# Designing a minibinder against ant fatty acid synthase

The target, from ant (Formicidae) fatty acid synthase: MPKTIAAVSRTYMNPEKSYVLIGGLGGFGLELADWMIARGARFIILVSRTGIRTGYQASRVRYWRERGTKIVISTADVTTLSGAERLIDESNQLAPVGGIFNLAAVLCDALFENLQVADFETATLPKVNGTKNLDATSRKYCPSLDHFVVFSSISCGRGNSGQSNYGLANSAMERMMEQRHAAGLPGLAIQWGIIGDVGLYIGV

The starting binder: MTELERAEKEFNQAQVRFLEVSMNLEAETGKVVDLSLDPENASPPMRKVTIELIAAFLNYKAVIKKVKREAS

Co-folded model of the target and the binder:
Amino acid sequence: MPKTIAAVSRTYMNPEKSYVLIGGLGGFGLELADWMIARGARFIILVSRTGIRTGYQASRVRYWRERGTKIVISTADVTTLSGAERLIDESNQLAPVGGIFNLAAVLCDALFENLQVADFETATLPKVNGTKNLDATSRKYCPSLDHFVVFSSISCGRGNSGQSNYGLANSAMERMMEQRHAAGLPGLAIQWGIIGDVGLYIGV
Amino acid sequence: MTELERAEKEFNQAQVRFLEVSMNLEAETGKVVDLSLDPENASPPMRKVTIELIAAFLNYKAVIKKVKREAS
């Protein structure tokens, strides 16, 4: 009995829409931007509270600009509602917002091994509020939104807290994504809290 | 490129592949996608990219330790 072969769909970035990457000048953000441009994106907003700081960041942005991509660097503070509104306004002026990728809650830094639970809580809770601000603002001002993605680091490789979040406890991010889907809106939360301790031999 | 820079780049690229498959599943199903980082419990489309992501993460952590040890 031959199995029906489903067509493999690939994500495509609409070239007439803009894509907003909160934390976009970090290493993961730059890789994601590169991937988006390869998939058709022509309008990118990279959000960083500090702006461009390294020669590598500057060289990547220059490379994309020289090849026709419109790149805006925003220092908007999405932990405030007014900051999120300013970011969305700036982004819509470039092109209708098609995607919002909040990487600021991502602990993709080379220093995972140094992260303490208290650092996580202190650094992460304001970023949950940033995502709530972007959810509210995008519902109001982004009618063409195709993607709303959050990288969450609610439980990041700590031993005793490693029960983490594979469905045992609801997080604000997971509930928000469920609520968005119930309303017919895009939403995806990716959680990194498990990499360091559950089902993995990290210390071997 | 240094060993550390290569390991970081490979980890970041593995994250992009994981995201790509996750986004495809969301688009196809219209529902919340189970994004566990456990290959044995990952949905079939996610299994390969989950294995690759975990491998890249473990290698990156090992390279960080090696570089720190050699620098001390």

Every structure and outcome here comes from a prediction model, not from a lab measurement.

## K65R

What happens when Lys65, in the binder's second helix, becomes arginine? Predicted binding is about the same. The swap keeps the positive charge, and the model cannot place either version reliably. The starting sequence remains the template, the design on which new substitutions are made.

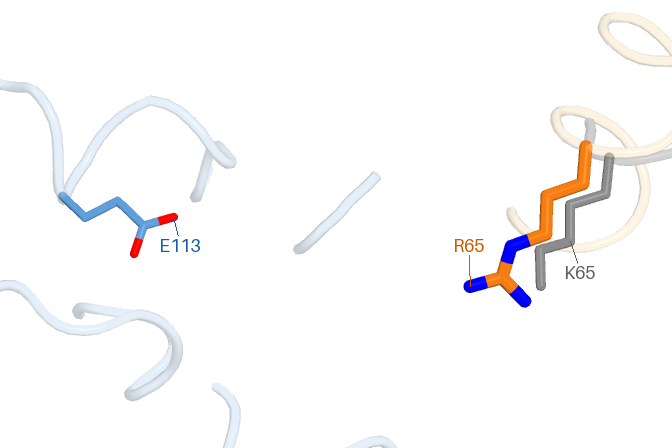
K65R with target Glu113, showing the old side chain in gray, the new one in orange and the target in blue. Here and below, any dashes link polar atoms that lie close in one sampled model; some don't hold up in repeat predictions, and the text doesn't count them.

## L19M

Does methionine suit position 19 of the first helix? Predicted affinity hardly moves. A more flexible hydrophobic side chain leaves the docking unresolved, and Leu19 stays.

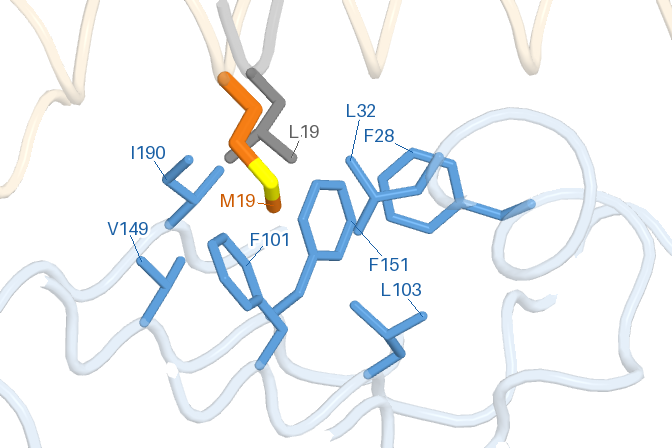
L19M with target Phe28, Leu32, Phe101, Phe151 and Ile190.

## M23T/L53R/Y60F/K68R

How do four substitutions across both helices fare? They are predicted to impair binding and are dropped. With no trustworthy pose before or after, contacts cannot explain why.

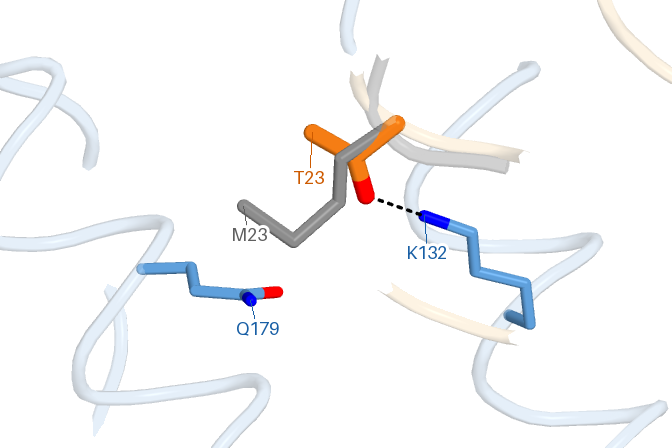
M23T with target Lys132 and Gln179, the old binder overlaid on the new pose.

## K9S/Q13K/S36E/D38Q

What about reshuffling polar residues in the first helix, the strand and a loop? Predicted binding is weaker, so the template stands. The binder's placement is still uncertain, and no single substitution can be blamed.

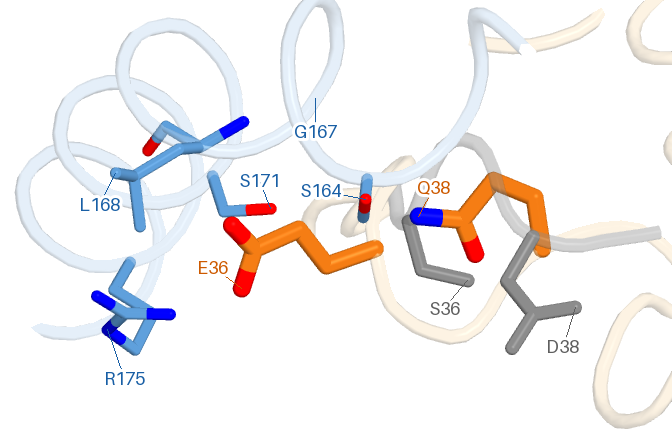
S36E and D38Q with target Leu168, Ser171 and Arg175, the old binder overlaid on the new pose.

## N12Y

What does tyrosine do in place of Asn12 in the first helix? It is predicted to improve binding. The binder now takes a defined position, with Tyr12 against target Gly27, Phe28, Glu31 and Cys108. The broad aromatic ring probably supplies an anchor that the small amide could not. This design becomes the template.

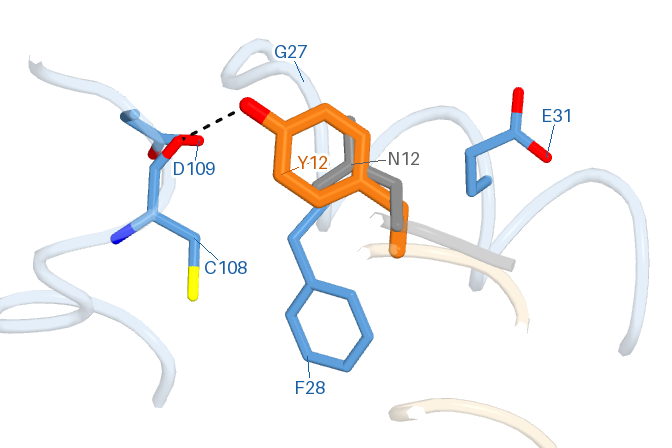
N12Y with target Gly27, Phe28, Glu31 and Cys108.

## K61R

Does it matter if Lys61 in the second helix becomes arginine? Predicted affinity is higher, and Arg61 is kept. Neither side chain touches the target consistently, and binder Val32 loses its contact with target Met177, so the contacts leave the gain unexplained.

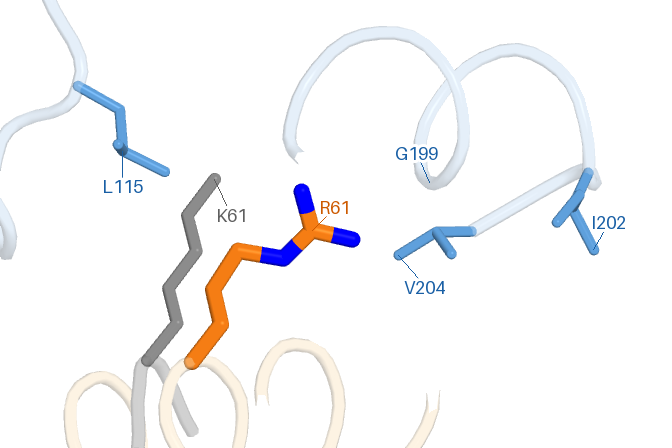
K61R with target Leu115, Ile202 and Val204.

## L58R

How does arginine fare at position 58 of the same helix? By the model, this design is less likely to bind. Leu58 rests against target Val204, whereas Arg58 only grazes target Asp197, and the binder shifts. Losing the hydrophobic contact is a plausible cause, and leucine stays.

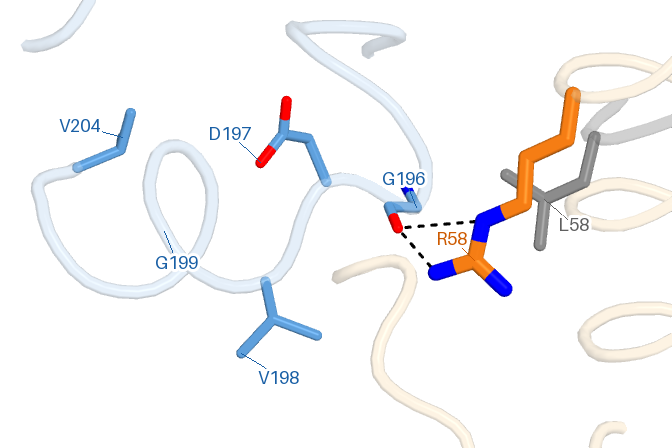
L58R with target Asp197 and Val204.

## E8K

What if Glu8 in the first helix becomes lysine, reversing its charge? Predicted binding is weaker. Glu8 has no regular partner on the target, while Lys8 forms a salt bridge with target Asp109. That new pairing does not account for the loss, and the template keeps Glu8.

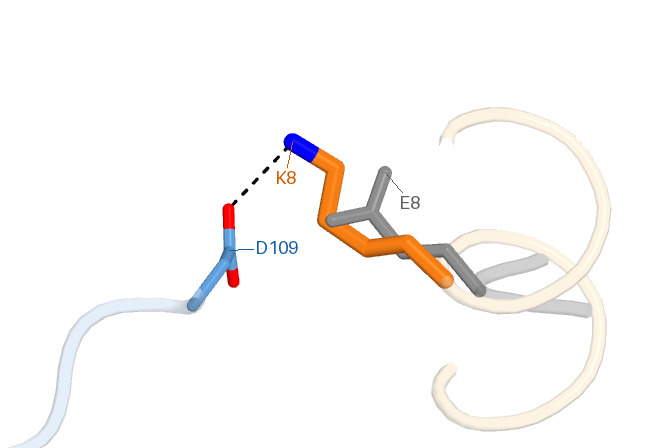
E8K with target Asp109.

## Y12D/E26D/V32L/L58R

What comes of two aspartates in the first helix, together with Leu32 in the loop and Arg58? Predicted affinity is far lower, and the design is discarded. The model no longer settles on a pose.

All four original residues touch the target. Tyr12 covers the patch around target Phe28, Glu26 hydrogen-bonds to target His181 and Gly187, Val32 meets target Glu178 and His181, and Leu58 meets target Val204. Replacing the ring with a negative charge beside target Glu31 looks costly, but its share cannot be separated out.

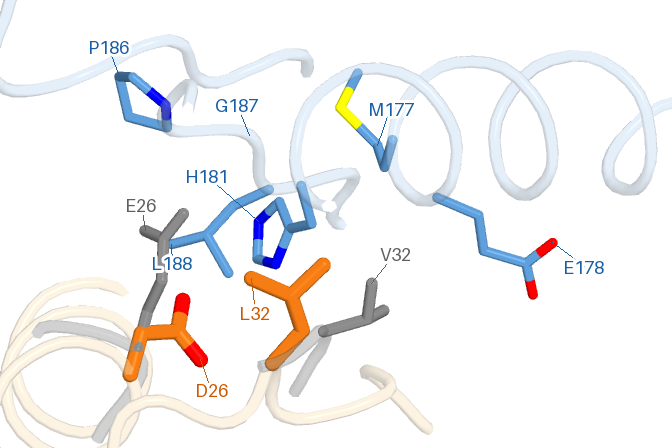
V32L and E26D with target Glu178, His181, Gly187 and Leu188, the variant overlaid on the earlier pose.

## L37I

Does changing Leu37 in the strand to its isomer isoleucine make a difference? It strengthens predicted binding and joins the template. Leu37 lies against target Ile194 and Ile195. Ile37 instead contacts target Ile190, Trp192 and Ile195, and forms a backbone-to-backbone hydrogen bond with target Gln191. Beta-branched residues favor extended chains, so the gain may come from a better-seated strand. Meanwhile, binder Val32 trades target Glu178 for Met177.

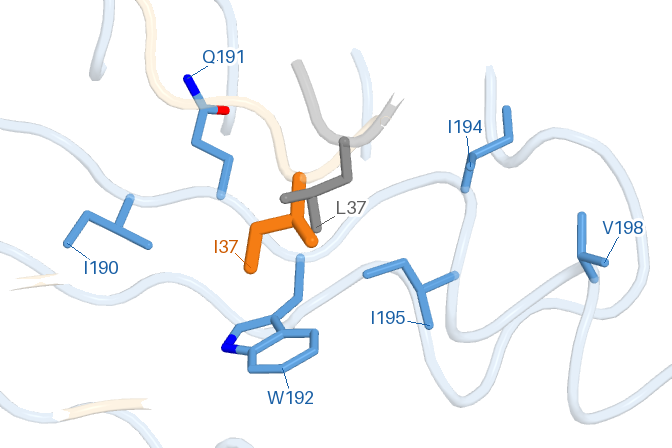
L37I with target Ile190, Gln191, Trp192 and Ile195.

## S36R

What about arginine for the neighboring Ser36? The model finds this design more likely to bind. Serine only brushes target Gln191, while the long, positive arginine makes a salt bridge with target Glu174, a likely source of the gain. Target Trp192 also picks up binder Phe57 and loses binder Gln15. Arg36 is carried forward.

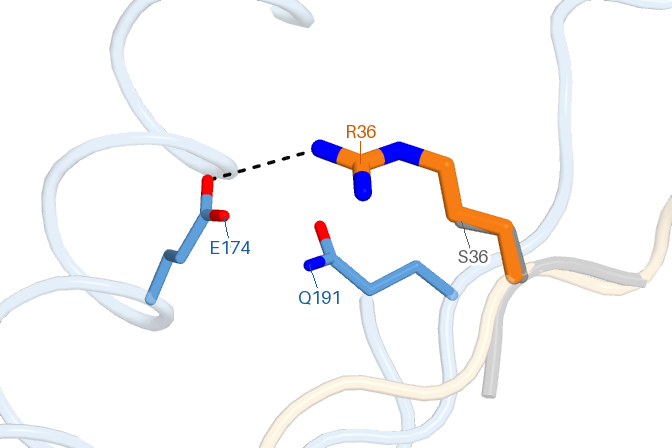
S36R with target Glu174 and Gln191.

## E26D

On its own, what does shortening Glu26 to aspartate do? It is predicted to impair binding severely. Glu26 hydrogen-bonds to target His181 and the Gly187 backbone, and lies against target Leu188. Asp26 scarcely reaches any of them.

The binder also moves, separating its Leu19 from target Val149, its Arg36 from target Glu174 and its Ile37 from target Ile190. Since the charge is unchanged, reach seems to be what matters. Glu26 stays.

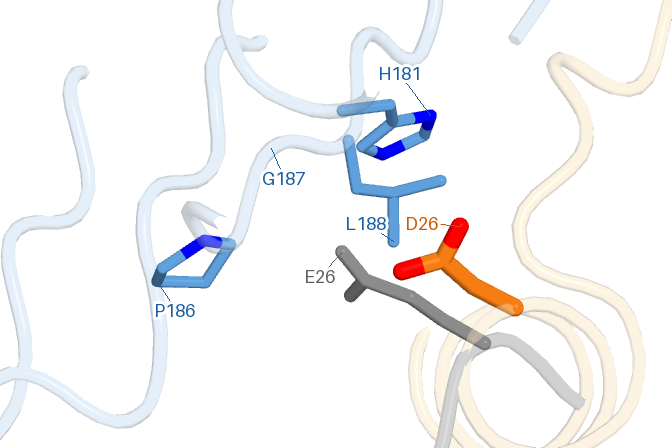
E26D with target His181, Gly187 and Leu188.

## N24Q

And lengthening Asn24, in the first helix, to glutamine? Predicted affinity is essentially unchanged. Both amides hydrogen-bond to target Thr11 and the Ser9 backbone, which may make them interchangeable. Binder Glu20 gains a contact with target Thr11, but the template is left as it is.

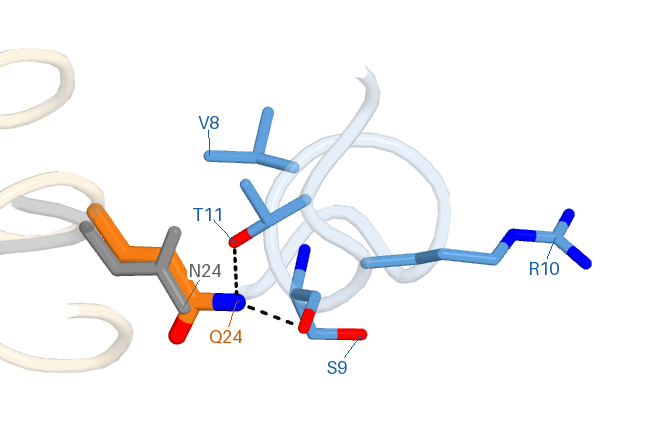
N24Q with target Ser9 and Thr11.

## Q13Y/V16I/V33A/L53R

How do two bulkier residues in the first helix combine with Ala33 in the loop and Arg53 in the second helix? Predicted binding stays about level, and none is adopted. Tyr13, like glutamine, only skims target Glu31. Ile16 keeps valine's contacts with target Phe28, Leu32 and Trp35 and adds Glu31. Ala33 gives up marginal contacts, and Arg53 loses leucine's packing against target Trp192.

As the binder repositions, its Gln15 reaches target Trp192, while other contacts lapse, including the backbone bond from its Leu35 to target Gln191. Gains and losses may cancel.

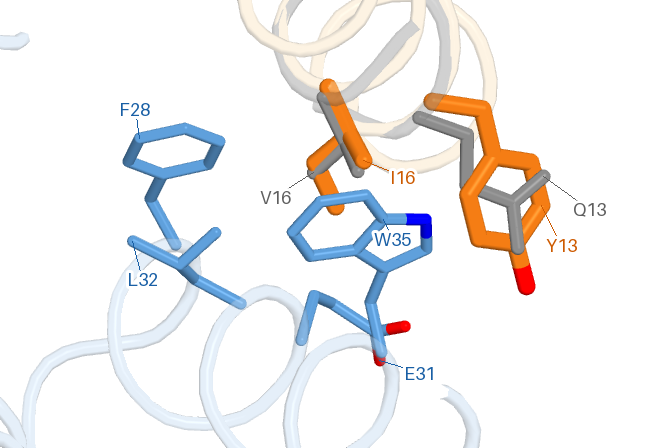
V16I and Q13Y with target Phe28, Glu31, Leu32 and Trp35.

## N24Q/E26Q/D34V/I54V

What do glutamines at 24 and 26 do alongside valines at 34 and 54? Together they raise predicted affinity, and all four enter the template.

In the strand, Asp34 sits close to the like charge of target Glu174. Val34 removes that repulsion and nestles against target Glu174 and Gln191. In the second helix, Val54 packs against target Ile195, where Ile54 only grazes target Trp192 and Leu200. Gln26 loses the bond to target His181 but still holds Gly187 and Leu188. Gln24 loses its hydrogen bonds, and binder Leu19 leaves target Val149. Relief of repulsion is an appealing explanation, though no design isolates it.

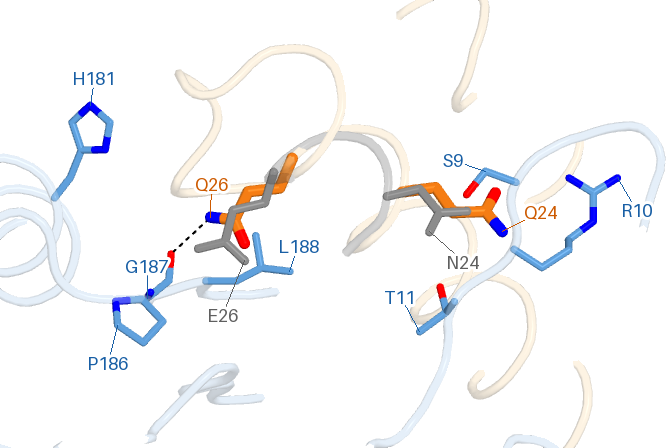
E26Q and N24Q with target Ser9, Thr11, His181, Gly187 and Leu188.

## I37A

What happens when Ile37 is trimmed to alanine? By the model, binding is about as likely as before. Ala37 retains the backbone bond to target Gln191 and contact with Trp192, but not the links to Ile190 and Gly193. Binder Phe18, Val34 and Arg36 gain contacts, while Phe11 and Gln13 lose some. Backbone pairing may therefore matter more here than bulk. The template keeps Ile37.

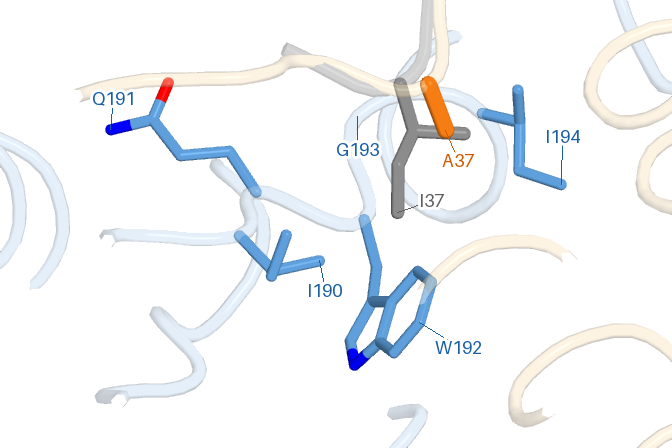
I37A with target Ile190, Gln191, Trp192 and Gly193.

## Y60D

How does aspartate fare in place of Tyr60 in the second helix? Predicted binding is far weaker, and Tyr60 stays. The model can no longer dock the binder with confidence, although the tyrosine has no consistent target contact to lose. Perhaps the ring supports the binder's own fold in a way a small charged group cannot.

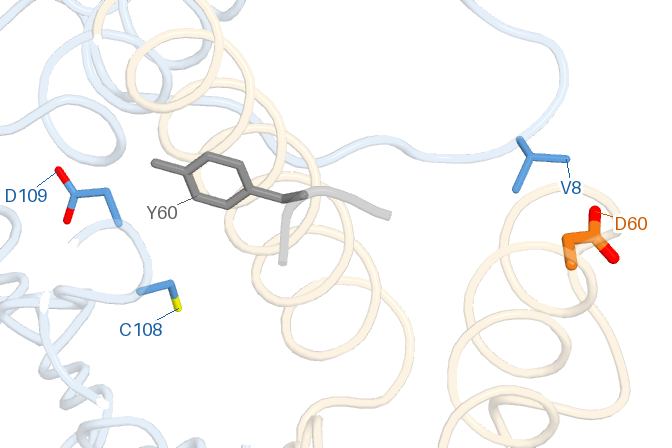
Y60D with target Val8, Cys108 and Asp109, the variant overlaid on the earlier pose.

## Q24R

Does arginine in place of Gln24 change anything? Predicted affinity is much the same, so Gln24 remains. Both side chains only brush the target loop around Ser9 and Thr11, suggesting a tolerant position at the rim.

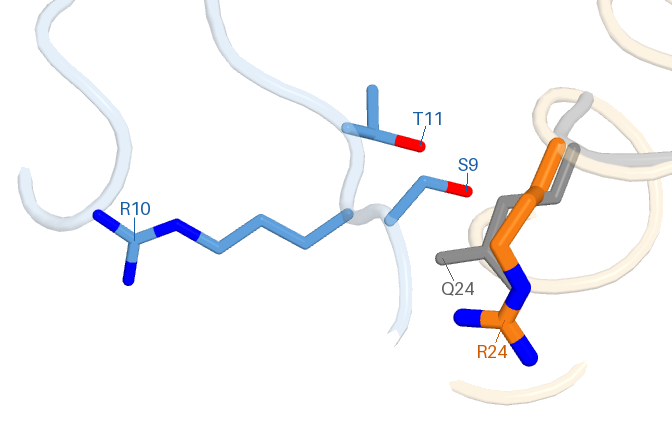
Q24R with target Ser9, Arg10 and Thr11.

## What this target wants from a binder

The best design carries N12Y/N24Q/E26Q/D34V/S36R/L37I/I54V/K61R. Its interface is modelled with confidence, and its predicted binding is far stronger than at the start.

Its sequence: MTELERAEKEFYQAQVRFLEVSMQLQAETGKVVVLRIDPENASPPMRKVTIELVAAFLNYRAVIKKVKREAS

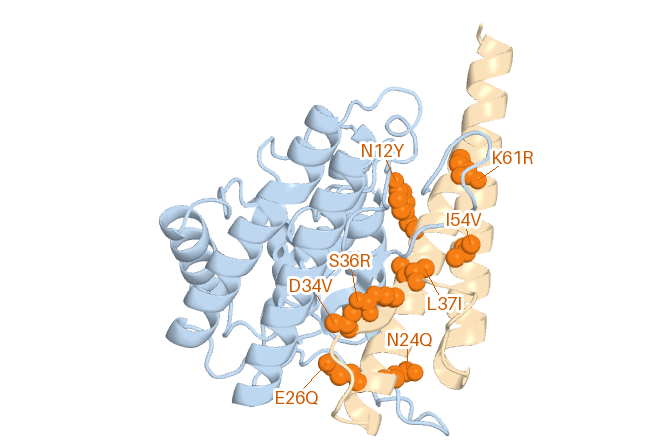
The final complex, with the target in pale blue, the binder in pale orange and the side chains that differ from the start as orange spheres.

The predictions favor a first helix that places an aromatic ring at position 12 against target Gly27, Phe28 and Glu31. Hydrophobic Val16, Leu19 and Met23 continue along a target surface formed by Leu32, Trp35, Phe101 and Phe151. Binder Lys9 and Glu20 add salt bridges to target Glu31 and Arg39. Position 26 appears to need the length of glutamate or glutamine to reach the backbone of target Gly187.

They also favor backbone pairing of binder residues 33, 35 and 37 with target Ala189, Gln191 and Gly193, with isoleucine at 37, though alanine does about as well. Near target Glu174, the preference is for arginine at 36 and possibly an uncharged residue at 34. In the second helix, hydrophobic Leu53, Val54 and Phe57 cover target Trp192 and Ile195.

By the model, the substitutions to avoid are aspartate at 26 or 60 above all, followed by arginine at 58 and lysine at 8.